A nanobody against the flagellar protein FliT

Our target is FliT, a flagellar protein from the bacterium Psychromonas. The sequence we use may be just one domain of it.

Target sequence: MRDNALQQSYIKQVKLLTGGLQRATEHEDLDQISKYEAVIEKLLTDLAGKEIPPALRLALSKLKVQHEQTSEIITEKLNDVKSALVNLNKSKKRMGAYSQSSITNIIVKA

The site is mostly helical. On one side lie Q22, T25 and E26, with E28 in a neighboring loop, and on the other run V65, Q66, Q69, E72, I73, E76 and D80. It is a polar, acidic surface with a little hydrocarbon mixed in. Every structure and binding effect here is a prediction, and nothing has been measured.

The binder is a nanobody of 113 residues, numbered sequentially along its chain rather than by an antibody scheme.

Starting sequence: QVQLVESGGGLVQPGRSLRLSCAASGYDFSNYRMAWYRQAPGKQRELVASILGETYIKYADSVKGRFTISRDNGKNTVYLQMNSLKPEDTAVYYCNVRRHNYWGQGTQVTVSS

A model of the two together, with the target as the first chain:
């Protein structure tokens, strides 16, 4: 990438995506996160195989950090859901103990 | 090897302050959630505060407005500033890296007259 105007255009776009993803993550807005992820994927595809100048590399590294933080928060939410499902299955297991068929219904998580 | 070392605990009077530190070594945890937990005698371990990056901070309701979590990325260290301490804050305080389930040895905080 040798055009300074093109380089600055990409840097601006990357910074906007980083800020947008940060705000979507702060609100835990999964729909907006998904939309930003799609735009980021398209951008990275456009940049694939191109030489990345230092200033753009720095901007992309900050986007990568934000993306990692977003992934961590999504992972935390998934784990919270898994825990809620385990508790629900424990309640079903207690109800199944009344019916004496609980052993066939025990293993929900391994 | 990864190590988490807590420090700054002690015996203090109600209303006073303490600052806990958790120094991490062996890995850069700047982009991972680090947390303070505490466990009082006879109680389950509970989350006190957590921080991911600089933006994603959570507090237990019982400490909001009194405790502040922060981090120093250059020192790979997380802090807990504990103001207006109460006897119910008495506990062993543990540092944790949530994703990797790493724990420190804990530091005792005792708030008593």

At the outset, the binder's CDR1 loop offers N31, hydrogen bonded to the target's E68, and R33, salt bridged to E76. In CDR2, L52 rests against the target's Q69, E72 and I73, with T55 and Y56 against E26. In CDR3, R98 pairs with the target's E76 and D80, and R99 with E72. A script chooses the replacements, always in the binder, and each variant is built on the running best and compared with it.

We begin with N31K and Y56K together, and predicted binding is greatly reduced. The model cannot place this variant reliably. N31 loses its known role at the target's E68, and we give up a tyrosine that lies across the target's T25, E26, Q69 and I73 and hydrogen bonds to Q66. Evidently an acidic site does not welcome lysine just anywhere, although we cannot say which replacement does the harm.

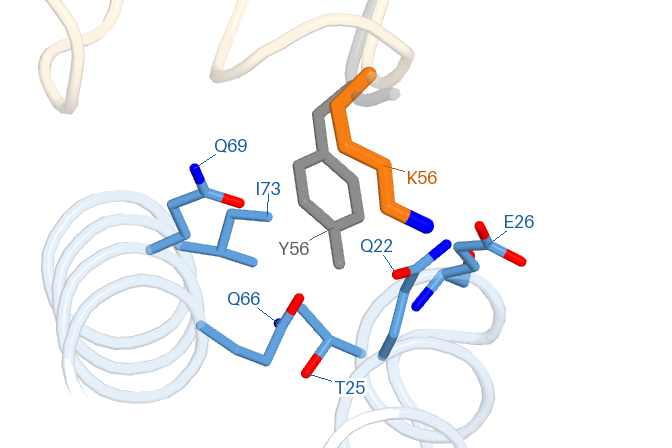
Y56K laid onto the earlier pose near the target's Q22, T25, E26, Q66, Q69 and I73, with the old side chain gray, the new one orange and target residues blue. These views use one predicted model apiece and draw its polar contacts as dashes; only those that persist from model to model count as bonds in the text.

With Y56L alone, computed binding goes down, and again no dependable pose emerges. Leucine is hydrophobic, but it has neither the tyrosine's flat ring nor a group that can hydrogen bond to the target's Q66. This suggests that plain hydrocarbon is a poor match for such polar surroundings. We keep the starting design.

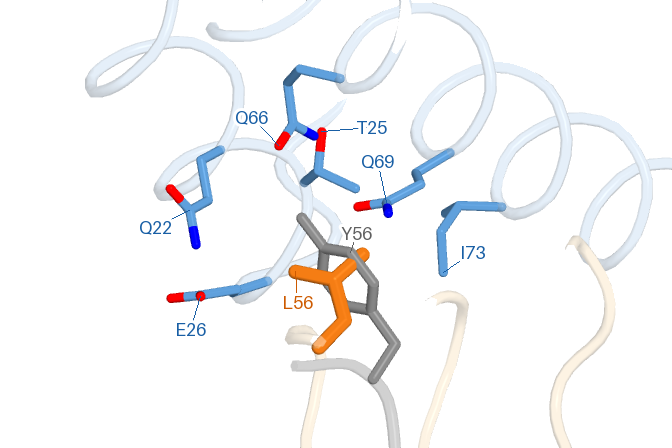
Y56L beside the target's Q22, T25, E26, Q66, Q69 and I73.

Next is R99N, in CDR3, and predicted binding is improved. The salt bridge to the target's E72 becomes a hydrogen bond, and the nanobody shifts on the site. The backbone at binder positions 31 and 33 now hydrogen bonds to the target's Q69, and the binder's Y32 settles against V65. In exchange, N31 lets go of the target's E68, R33 stops packing against E76, and L52 leaves Q69. The shorter side chain may allow a better seating of CDR1, worth more than the salt bridge. This variant becomes the running best.

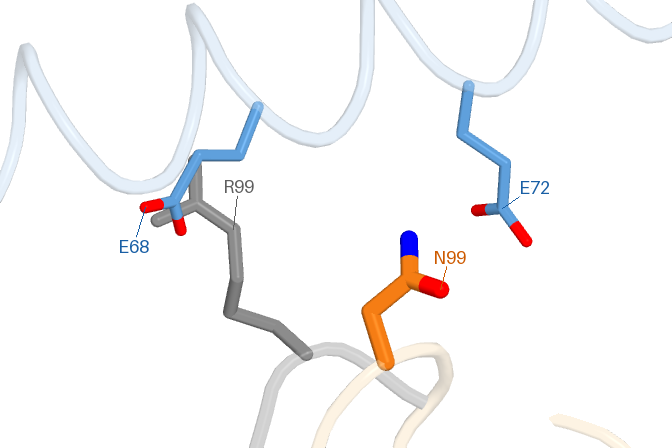
R99N near the target's E68 and E72, with the old binder laid onto the new pose.

The variant with L52V is much less likely to bind, by the model. In the shifted pose, the leucine leans on the target's T25 and E26, whereas with valine the model finds no convincing arrangement. Valine is shorter and branches close to the backbone, so it probably cannot reach that surface.

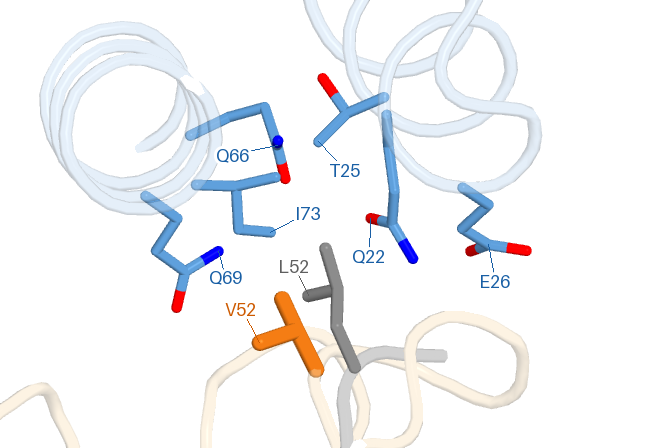
L52V laid onto the earlier pose, among the target's Q22, T25, E26, Q66, Q69 and I73.

Now take L52F with K58R, both in CDR2. Computed binding goes up. The phenylalanine keeps the target's T25 and E26 and extends to Q22, Q66, Q69 and I73, so the ring spans both sides of the site. At position 58, lysine had a salt bridge to the target's D80; arginine retains it and also lies against E76 and pairs with it, as its broad charged tip is suited to do. The binder's N31 gains a hydrogen bond to Q22, and the backbone of its E54 and T55 bonds to E26, while Y56 loses a bond to the target's E28. Either replacement could account for the gain, and both go forward into the running best.

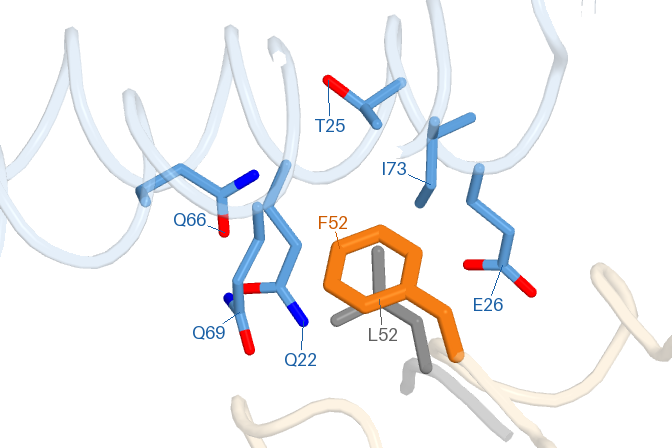
L52F among the target's Q22, T25, E26, Q66, Q69 and I73.

Combining G53D and R58M is predicted to be very harmful, and leaves no trustworthy pose. The binder's G53 only grazes the target's E26, so aspartate would put a negative charge next to another. Methionine, meanwhile, cannot form the arginine's salt bridges to the target's E76 and D80. Both are plausible causes, and this variant does not separate them.

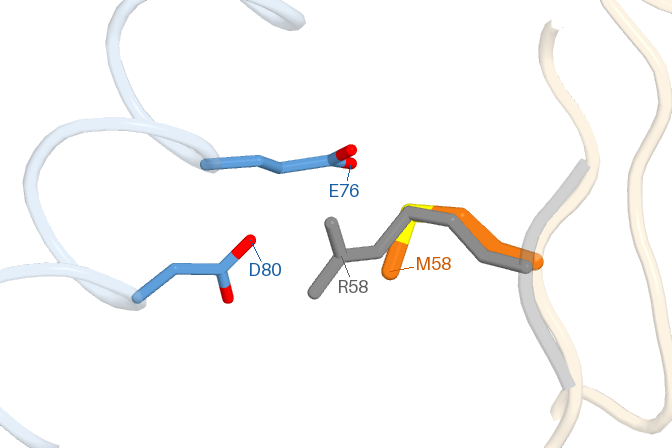
R58M laid onto the earlier pose, next to the target's E76 and D80.

For F52K with G53R, computed binding goes down sharply, and the model cannot settle on a complex. Positive charges near the target's E26 may sound attractive. But they cost the ring that reaches from the target's Q22 across to I73, and they put a long side chain where glycine had none. Lost packing, crowding or both may be responsible.

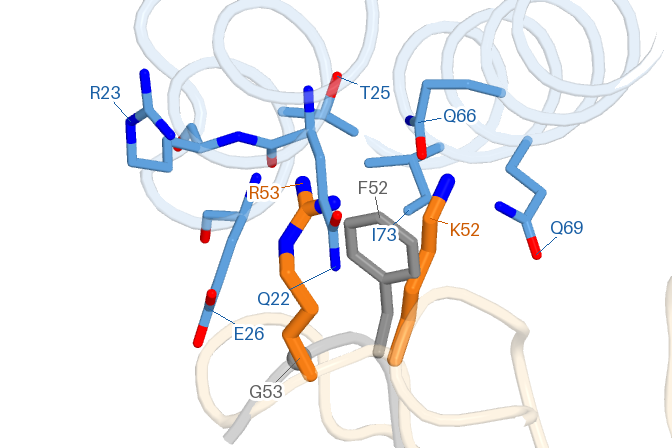
F52K and G53R laid onto the earlier pose, near the target's Q22, R23, T25, E26, Q66, Q69 and I73.

With N31H and T55K, predicted binding is essentially unchanged. Histidine does what asparagine did, touching and hydrogen bonding to the target's Q22 while its backbone holds Q69. Lysine keeps the packing and the backbone bond to the target's E26, but trades threonine's side-chain bond there for one to the target's H27. The binder's Y56 also slips off E26. The exchanges appear to balance, and the running best stays as it is.

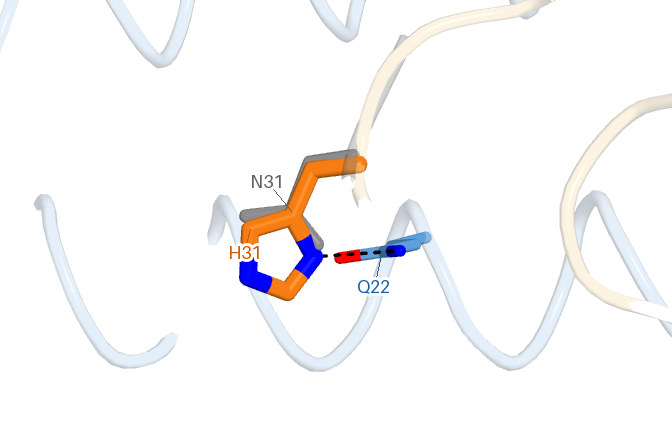
N31H beside the target's Q22.

We come to Y56N with R98K, a pair that is computed to be favorable. By this stage the tyrosine lies against the target's E26, E28 and I73 and hydrogen bonds to E76. Asparagine gives up I73 and E76, stays against E26, and hydrogen bonds to the backbone of E26 and to E28. A small amide seems well suited to this polar edge, offering bonds that leucine could not in the earlier setting. Lysine at 98 preserves the arginine's packing on the target's E72 and its salt bridges to E72 and E76. The visible change is thus at 56, but neither replacement is tested alone. Both join the running best.

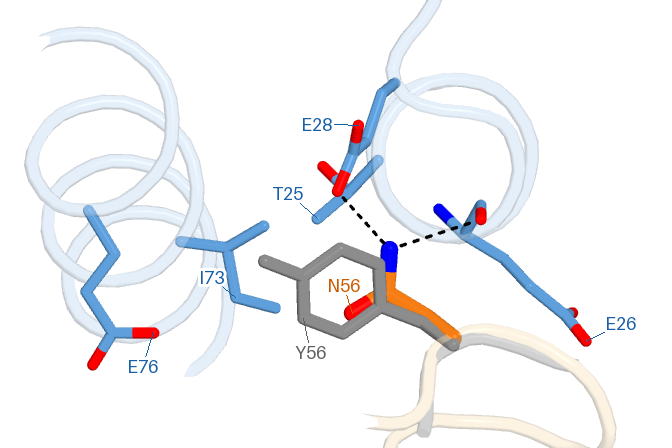
Y56N near the target's T25, E26, E28, I73 and E76.

When E54S and T55P come together, predicted binding is greatly reduced, with no reliable placement on the target. Both original residues hydrogen bond to the target's E26 through their backbone, and the threonine adds packing and a side-chain bond. Proline has no backbone NH to donate and restricts the loop's shape, which makes it the likelier culprit, though the serine may contribute.

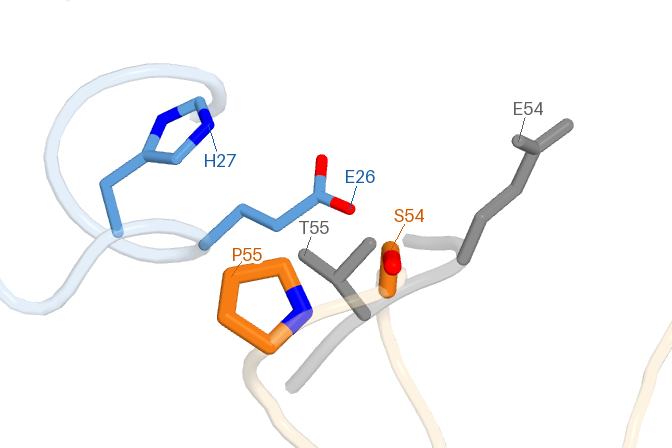
T55P and E54S laid onto the earlier pose, by the target's E26 and H27.

R58Y, on its own, is computed to be strongly unfavorable. Where arginine paired with the target's E76 and D80, tyrosine makes no lasting contact. The effects spread: the binder's N31 loses its packing on Q22 and its backbone bond to Q69, and F52 loses Q66. New contacts from the binder's Y32 to Q69 and N99 to E76 do not compensate. Here we have a single replacement suggesting that a positive charge at 58 anchors the wider interface.

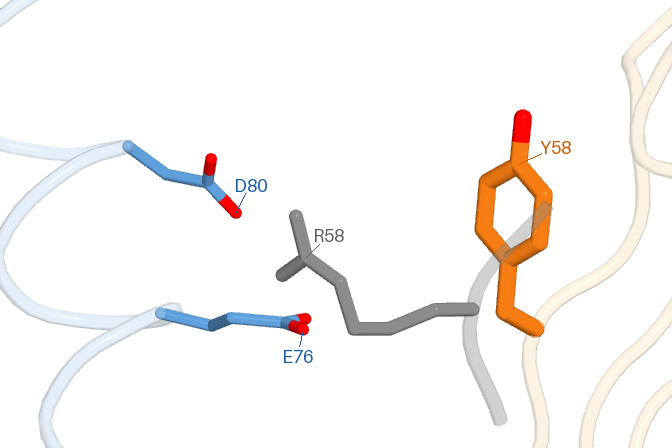
R58Y beside the target's E76 and D80.

N99H is predicted to be harmless, though it brings no clear gain. Asparagine's hydrogen bond to the target's E72 gives way to a histidine that rests against V65 and E68 and hydrogen bonds to E68. Position 99 can apparently serve either partner about equally well. We stay with asparagine.

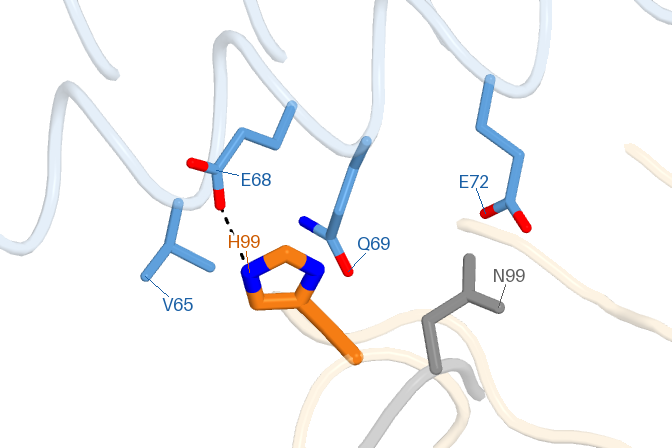
N99H near the target's V65, E68, Q69 and E72.

The variant carrying Y27T and T55S is less likely to bind, by the model. Binder position 27, in CDR1, has no persistent contact with the target before or after. Serine at 55 keeps the hydrogen bonds to the target's E26 but, lacking threonine's methyl group, no longer packs against it, and the binder's F52 loses touch with Q66. The missing packing may matter, or the tyrosine may help shape CDR1 in a way these contacts do not reveal.

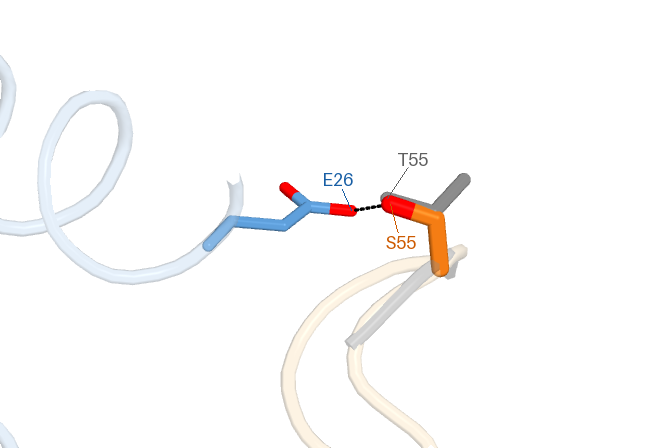
T55S beside the target's E26.

With Y32G and R33T, also in CDR1, computed binding goes down steeply and no credible pose remains. The tyrosine covered the target's V65. The arginine formed salt bridges to E72 and E76, lay against I73 and held Q69 through its backbone. Glycine and threonine offer neither the reach nor the charge, and glycine may also loosen the loop, so we cannot apportion the loss.

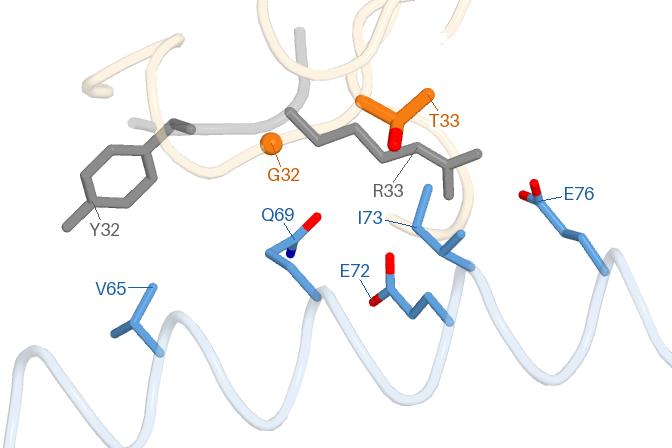
R33T and Y32G near the target's V65, Q69, E72, I73 and E76.

What about F52W with G53N? Predicted binding is reduced. Tryptophan still touches the target's Q22, T25, E26 and I73, but misses Q66 and Q69. The new asparagine hydrogen bonds to E26, while the binder's E54 loses its backbone bond there, and N31 loses its packing on Q22 and its backbone bond to Q69. Other contacts appear, including a salt bridge from the binder's D28 to the target's K62, without making up the difference. The added bulk at one or both positions probably disturbs the fit.

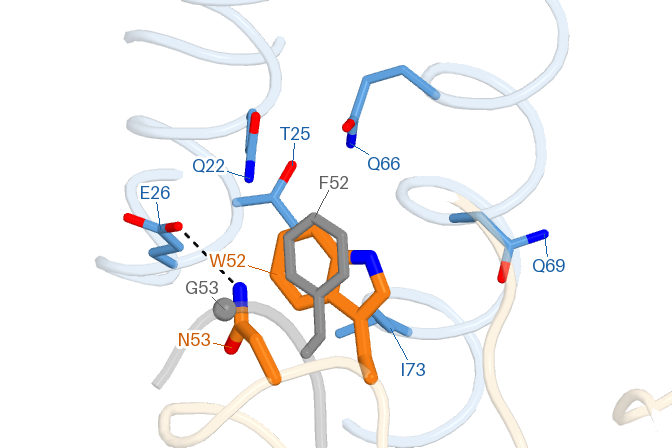
F52W and G53N among the target's Q22, T25, E26, Q66, Q69 and I73.

F52L with K98R restores the starting residues at those positions, and is predicted to be very harmful. The model no longer places the binder with confidence. Arginine at 98 earlier made the same contacts as lysine, with the target's E72 and E76, so suspicion falls on the loss of the ring spanning the site. Leucine may have sufficed only while the large Y56 was there too, but that is an inference from a paired change.

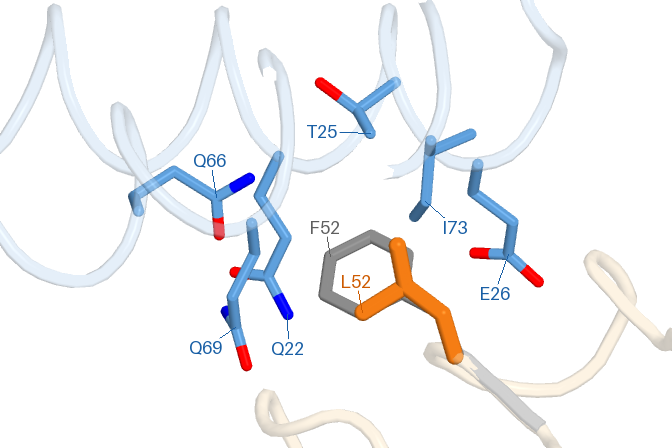
F52L laid onto the earlier pose, among the target's Q22, T25, E26, Q66, Q69 and I73.

The best design overall is therefore the one carrying L52F, Y56N, K58R, R98K and N99 from R99N. Its predicted binding is greatly improved over the start, and the model is confident of its interface.

Final sequence: QVQLVESGGGLVQPGRSLRLSCAASGYDFSNYRMAWYRQAPGKQRELVASIFGETNIRYADSVKGRFTISRDNGKNTVYLQMNSLKPEDTAVYYCNVKNHNYWGQGTQVTVSS

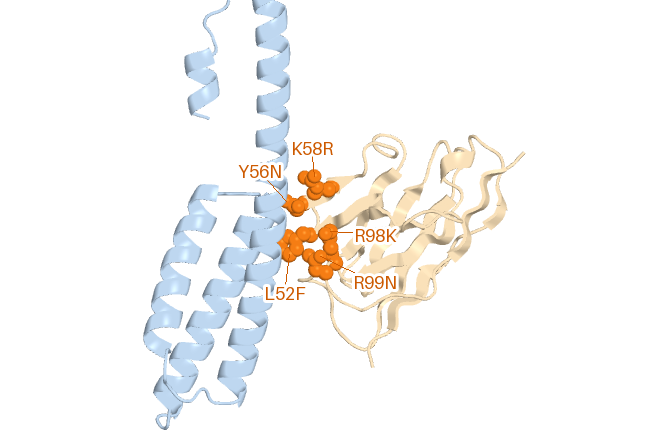
The whole final complex, with the target pale blue, the binder pale orange and the side chains that differ from the start as orange spheres.

So what does this target want? The predictions favor a phenylalanine at binder position 52, spanning the target's Q22, T25 and E26 on one side and Q66, Q69 and I73 on the other. They favor positive side chains along the acidic stretch: the binder's R33 and K98 facing E72 and E76, and R58 facing E76 and D80. Around the target's E26 and E28, they favor a CDR2 that hydrogen bonds through the backbone at 54 and 55, with glycine at 53 and a polar asparagine at 56. The binder's Y32 covers the target's V65, and positions 31 and 99 accept a modest hydrogen-bonding side chain, either asparagine or histidine.

The predictions weigh against smaller, charged or bulkier residues at 52, side chains at 53, proline at 55, leucine at 56, and stripping the charge from 33 or 58, although many of these appear only in paired replacements. Above all, they favor positive charge only where it fits: even on this acidic surface, trading arginine for asparagine at 99 improves predicted binding.